Q: What is the starting design, and how does it sit on its target?

A: It is an 83-residue helical minibinder against a thioredoxin family protein from Clostridium. The structures and binding effects discussed here come from computation, not observation.

Q: The two sequences are these.

Target: MMMKITASKEVENLINNEPISIVYFTGTTCMACDVIKEKVSEIIKGYPKVKMGIINGEEEVKLAADYSVFSLPLLILYVDGKESFRASRNFSVLEFTEILDRYYTMMEL

Starting binder: DFFEDIVEAFFELPDELAFEAASEFDKLFDEAMLELAAEGNTDRDDIIEEAVELLAEKYGDRFSEIIAELKEILRERRRRRRQ

Backbone model:
């Protein structure tokens, strides 16, 4: 499930209330950002307990800074309330999927 | 919508090709934006069309499959606007 986030409290709720969550900082007219977002969206369909929050990092500059996001896009994976992985536009779909699958299995979700 | 159709075309490519082609498209979008702004045109969809034309011009051999699909999307958009 994907949801648009514009407030720090929404990010905190996602991270702390879900066993595994993704916080994705994206840009405004950015083809690479949208392609990555859609590929991640397809991957997580195989992991129903995973939730994803989408933040426009150009509009929510303070929020991006609070999470040490220096460039867009940036994907951050949280497991049990803790950051476990982050990747820029150079991320590997295979690597991400293997990491996600490992945590998903380990948490018996 | 026109932008969503363009995104879907890139999404359908194998992962690494999709990311590479999308990255080059983003650079050409910026170039197209500057070109059209000099003509007084800031329309996003016109900028996207110009970026597709630039992609075809500069990367016709490398990205030929995606370029063909993007051109079909452009043709469909132009057809709808004439109706």

Which residues meet?

A: The binder's first two helices lie against the target helix running from Met31 through Glu42. Binder Phe3, Ile6, Val7, Phe10, Ala22 and Phe25 surround target Met31, while binder Asp26 hydrogen-bonds to the backbone of Met31 and Ala32. Farther along, target Lys39 forms a salt bridge with binder Asp15 and hydrogen bonds with the backbone of binder Phe11 and Leu13. Binder Phe19 covers a largely nonpolar target patch that includes Val35, Ile36, Phe91 and Val93.

Q: What does Arg82His do?

A: Predicted affinity is essentially unchanged. The position is at the end of the binder's fourth helix, where neither side chain makes lasting contact with the target. The starting sequence remains the working design.

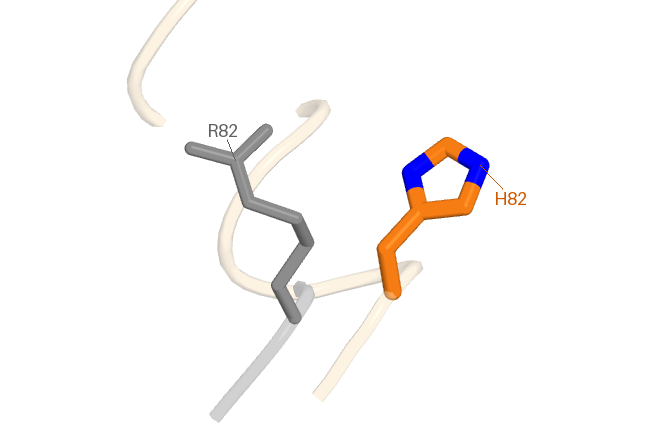
Arg82His, with no target residue near enough to draw; close-ups show the old side chain in gray, the new in orange and target residues in blue. These views use one predicted model apiece and draw its polar contacts as dashes; the text goes by what most predictions agree on, which may be fewer bonds.

Q: What about Ile6Asn with Phe11Val, in the first helix?

A: Computed binding stays about level, and neither is kept. Asn6 gives up isoleucine's contact with target Met31. Val11 touches target Val35 and Glu38, where phenylalanine lay along Glu38, Lys39 and Glu42, and its backbone still bonds to Lys39. Binder Leu13 loses its hydrogen bond, while binder Glu4 gains one to target Asp34. Losses and gains may offset each other.

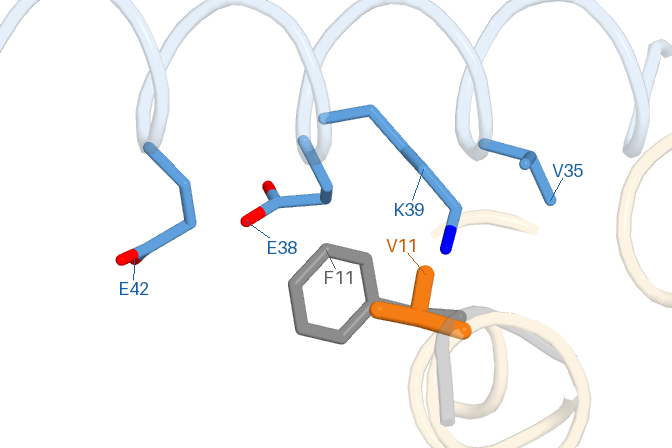
Phe11Val beside target Val35, Glu38, Lys39 and Glu42.

Q: And Phe3Leu with Arg44Met?

A: The calculation strongly disfavors the pair, so it is dropped. Binder Phe3 rested against target Met31 and Asp34, and Arg44, in the third helix, only grazed target Thr29. The variant has no reliable placement on the target. Losing the ring beside Met31 could matter, but the two effects cannot be separated.

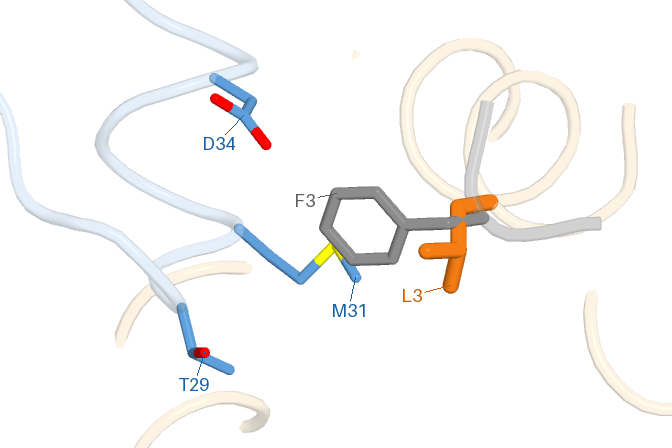
Phe3Leu near target Thr29, Met31 and Asp34.

Q: How do Ser23Phe and Phe29Tyr fare together in the second helix?

A: Predicted affinity rises sharply, and this becomes the working design. Binder Ser23 hardly reached target Ala32 and Arg89, whereas Phe23 nestles against both, plus Ile36 and Pro73. Binder Tyr29 meets target Thr29 just as phenylalanine did. A ring filling a mostly nonpolar hollow is a plausible explanation, though this variant cannot divide the credit. The gain comes despite binder Lys27 now lying near the similarly charged Arg89.

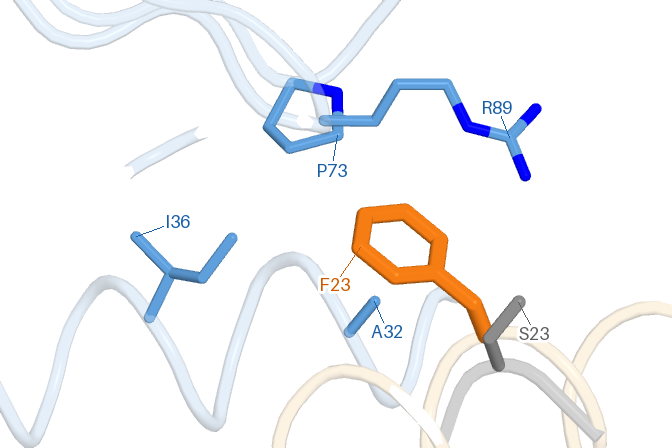
Ser23Phe among target Ala32, Ile36, Pro73 and Arg89.

Q: What happens with Phe3His?

A: There is little change in computed binding, so Phe3 stays. In the working design it touches target Thr29 and Met31. Histidine retains Met31 and hydrogen-bonds to target Asp34, but binder Ala22 loses contact with Met31 and binder Tyr29 with Thr29. The new bond may only compensate for lost packing.

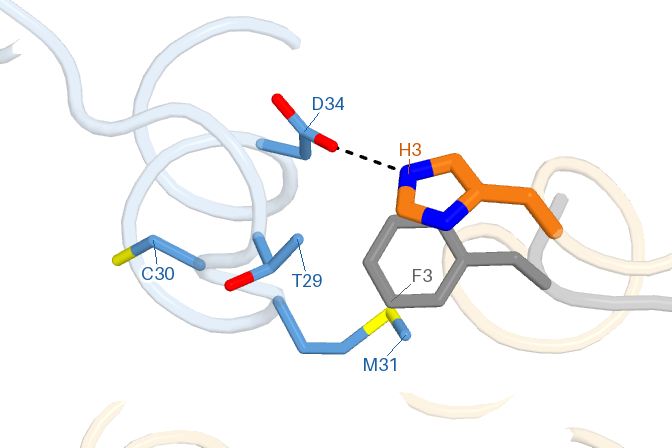
Phe3His with target Thr29, Cys30, Met31 and Asp34.

Q: And Phe11Trp?

A: Predicted affinity falls steeply, and the replacement is discarded. Tryptophan touches the same target residues, Glu38, Lys39 and Glu42, and keeps the backbone bond to Lys39. The contacts do not explain the decline, though the larger ring may fit less comfortably.

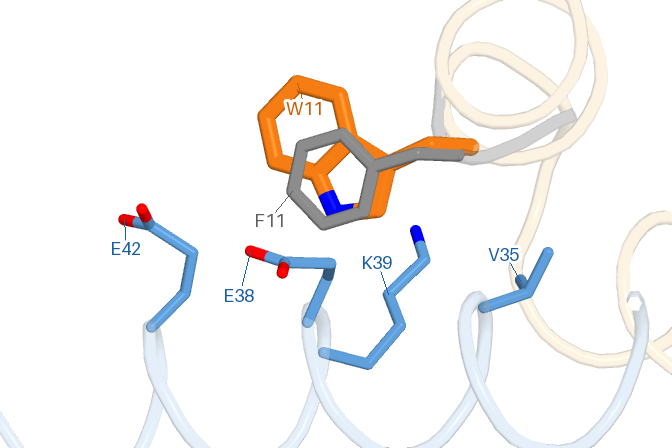
Phe11Trp alongside target Val35, Glu38, Lys39 and Glu42.

Q: What comes of Asp15Leu with Ala22Val?

A: Computed binding goes down a long way, and neither is adopted. No dependable arrangement of the complex emerges. Leucine cannot make binder Asp15's salt bridge to target Lys39, and valine adds branched bulk where binder Ala22 sat against target Met31 and Ala32. Either or both could be responsible.

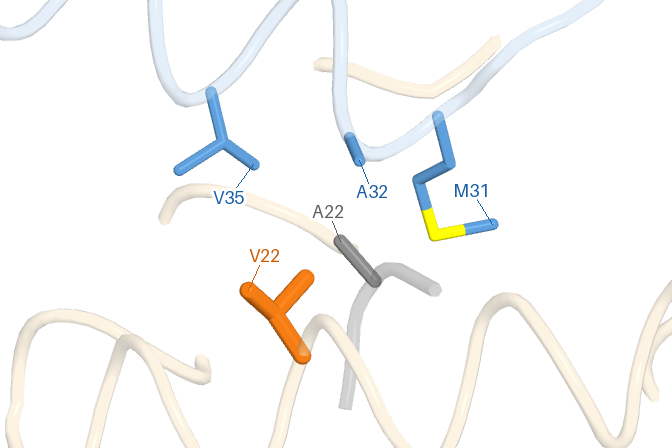
Ala22Val next to target Met31, Ala32 and Val35.

Q: How does Phe3Tyr compare?

A: It is favored by the calculation and joins the working design. Where phenylalanine touched target Thr29 and Met31, tyrosine lies against Met31 and Asp34 and hydrogen-bonds to Asp34. Histidine made such a bond without a net gain, so the advantage probably comes from combining a polar tip with a full six-membered ring.

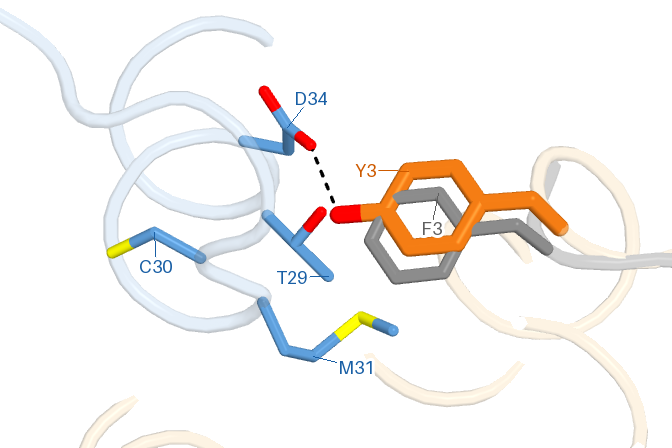
Phe3Tyr with target Thr29, Cys30, Met31 and Asp34.

Q: What about Val7Leu, a turn along that helix?

A: Predicted affinity holds about steady, and Val7 is retained. Leucine keeps valine's contacts with target Met31 and Asp34 and also reaches Val35. There appears to be room for it, but the added contact brings no clear benefit.

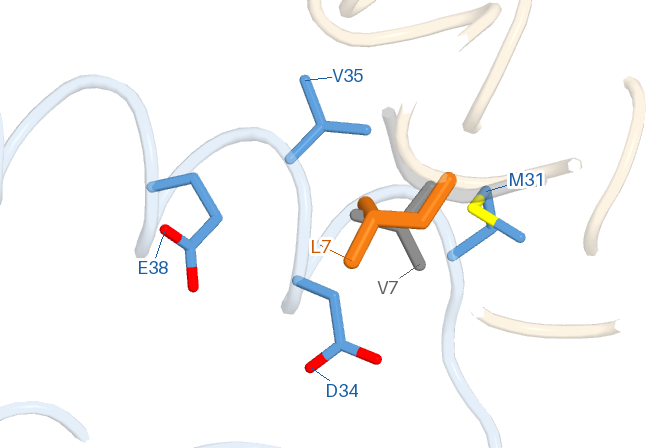
Val7Leu facing target Met31, Asp34, Val35 and Glu38.

Q: What is the effect of Ala18Tyr?

A: Predicted affinity is much lower, so alanine stays. It only brushed target Val35 and Lys39, and tyrosine presses against both. However, binder Leu13 loses its hydrogen bond to Lys39, binder Asp15 its packing against Lys39, and binder Phe19 its contact with Val35. The ring seems to win its contacts by displacing its neighbors.

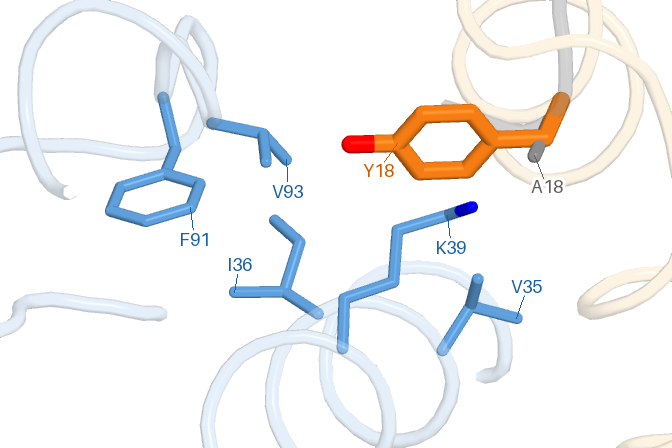
Ala18Tyr near target Val35, Ile36, Lys39, Phe91 and Val93.

Q: And Phe23Met?

A: Computed binding goes down, and Phe23 is kept. Methionine only skims target Ala32 and Arg89, losing the ring's contacts with Ile36 and Pro73. A flexible nonpolar chain apparently fills this hollow less well than a broad ring. That supports a role for Phe23 in the earlier paired gain.

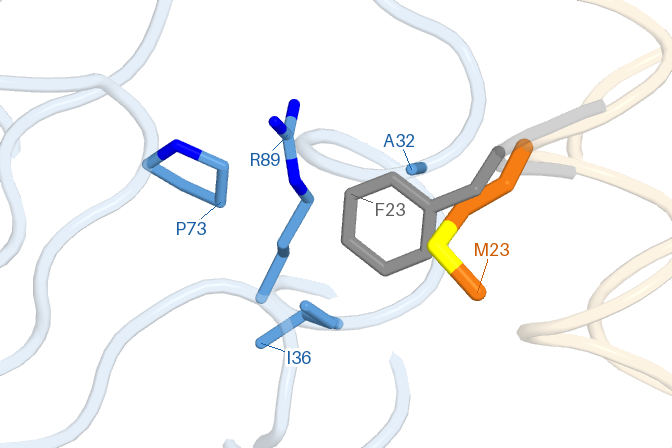
Phe23Met among target Ala32, Ile36, Pro73 and Arg89.

Q: What does Phe19Ile do?

A: Predicted affinity increases, and Ile19 enters the working design. Phenylalanine touched target Val35, Ile36, Lys39, Phe91 and Val93, while isoleucine keeps just Ile36 and Phe91. Meanwhile binder Ala22 reaches Val35, and binder Glu24 forms a salt bridge with target Arg89. The smaller side chain may let the second helix settle more closely.

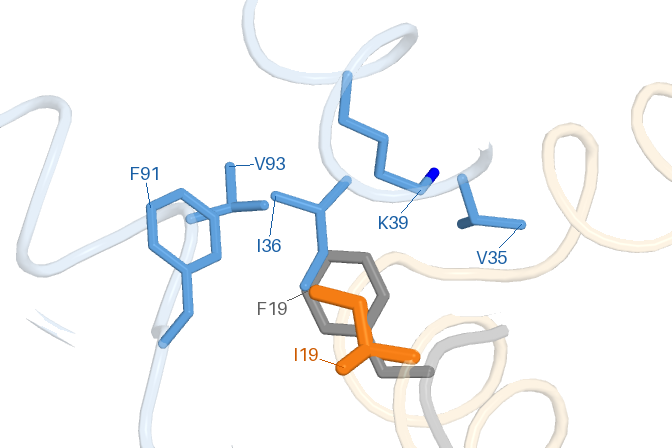
Phe19Ile with target Val35, Ile36, Lys39, Phe91 and Val93.

Q: How about Asp15Thr?

A: The calculation disfavors it, so Asp15 remains. Threonine still touches target Lys39 and Val93 but, being uncharged, forms no salt bridge. Binder Phe11 also trades its packing with Lys39 and Glu42 for Val35, and binder Ile6 leaves target Met31. The charge pair probably helps position this end of the interface.

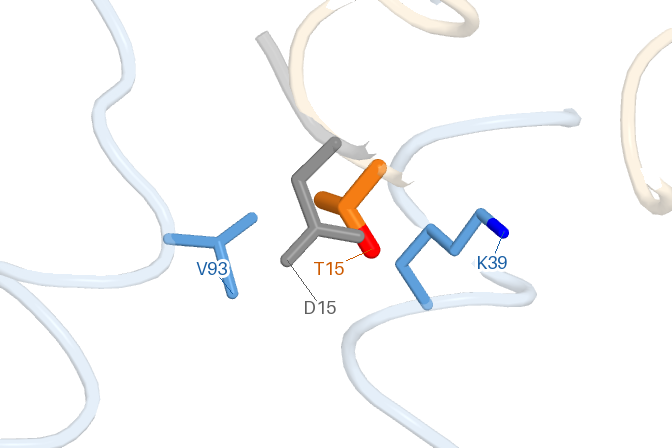
Asp15Thr beside target Lys39 and Val93.

Q: What about Leu13Gln with Ala22Phe?

A: Predicted affinity decreases greatly, and both are set aside. The model cannot place this variant with any certainty. Binder Leu13, in the loop between the first two helices, bonded to target Lys39 through its backbone, which glutamine could also do in principle. Binder Ala22 sat against target Met31, Ala32 and Val35, so crowding by a ring is a reasonable suspicion, though the pair cannot establish it.

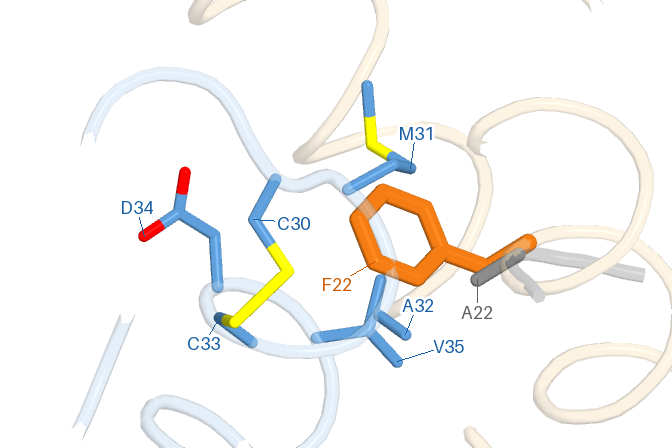
Ala22Phe, overlaid on the earlier design's pose, with target Cys30 through Val35.

Q: And Ala22Tyr alone?

A: Computed binding again drops heavily, so Ala22 stays. Its snug contacts with target Met31, Ala32 and Val35 give way to a complex with no trustworthy geometry. Here the loss belongs to this position alone. Together with the variants carrying valine and phenylalanine, it suggests there is little room beyond a methyl group.

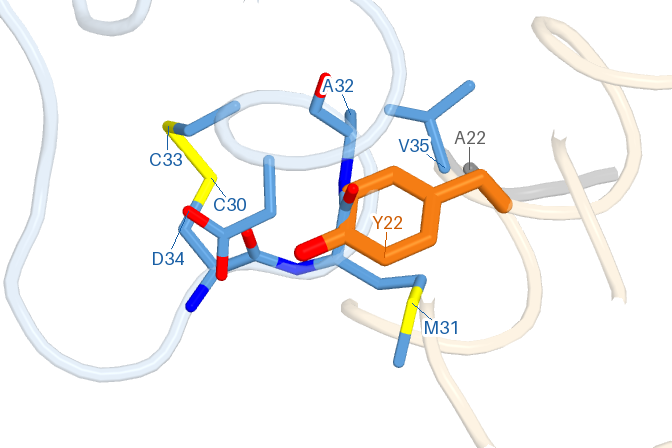
Ala22Tyr, overlaid on the earlier design's pose, with target Cys30 through Val35.

Q: What happens with Asp26Trp?

A: It is strongly disfavored by the calculation and is not kept. Binder Asp26 touched target Cys30 and Met31 and hydrogen-bonded to the backbone of Met31 and Ala32. Tryptophan touches Thr29 and Cys30 but makes neither bond. Binder Phe10 and Ala22 also lose Met31, and binder Glu24 its salt bridge to target Arg89. Aspartate likely caps the exposed backbone NH groups at the start of the target helix, which an indole ring cannot do.

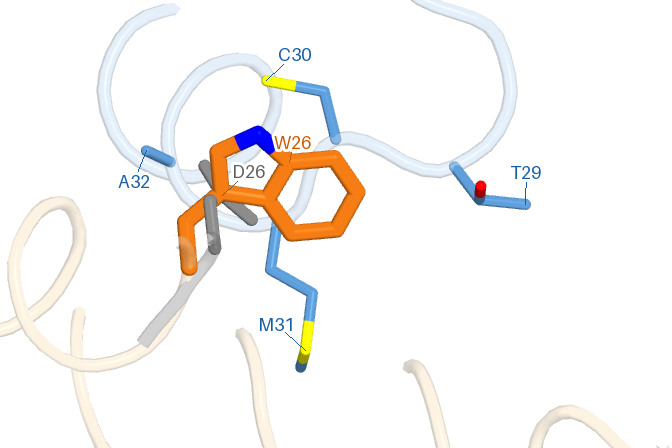
Asp26Trp at target Thr29, Cys30, Met31 and Ala32.

Q: Which design comes out best overall?

A: The one carrying Phe3Tyr, Phe19Ile, Ser23Phe and Phe29Tyr. Its predicted affinity is far higher than the starting design's, and its interface is modelled with confidence.

Final binder: DFYEDIVEAFFELPDELAIEAAFEFDKLYDEAMLELAAEGNTDRDDIIEEAVELLAEKYGDRFSEIIAELKEILRERRRRRRQ

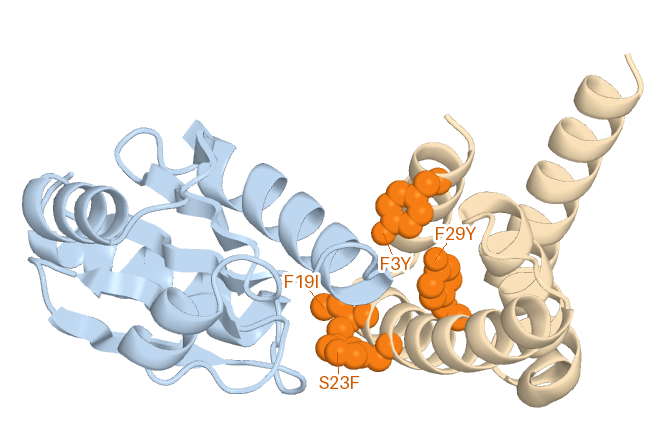
The final complex, with the target pale blue, the binder pale orange and side chains that differ from the start as orange spheres.

Q: What does this target want from a binder?

A: The predictions favor a nonpolar cradle around target Met31, supplied by binder positions 3, 6, 7, 10, 22 and 25, with tyrosine at 3 also bonding to target Asp34. They favor phenylalanine at binder position 23, in the hollow by target Ile36 and Pro73, and the more compact isoleucine at 19, against Ile36 and Phe91. Binder aspartates appear to anchor the interface, Asp26 at the backbone of target Met31 and Ala32, and Asp15 at Lys39.

The changes to avoid, by these predictions, are removing either aspartate, placing bulky rings at binder positions 18 or 22, and enlarging Phe11 to tryptophan. Added bulk appears to pay where there is a hollow to fill and the neighboring bonds survive.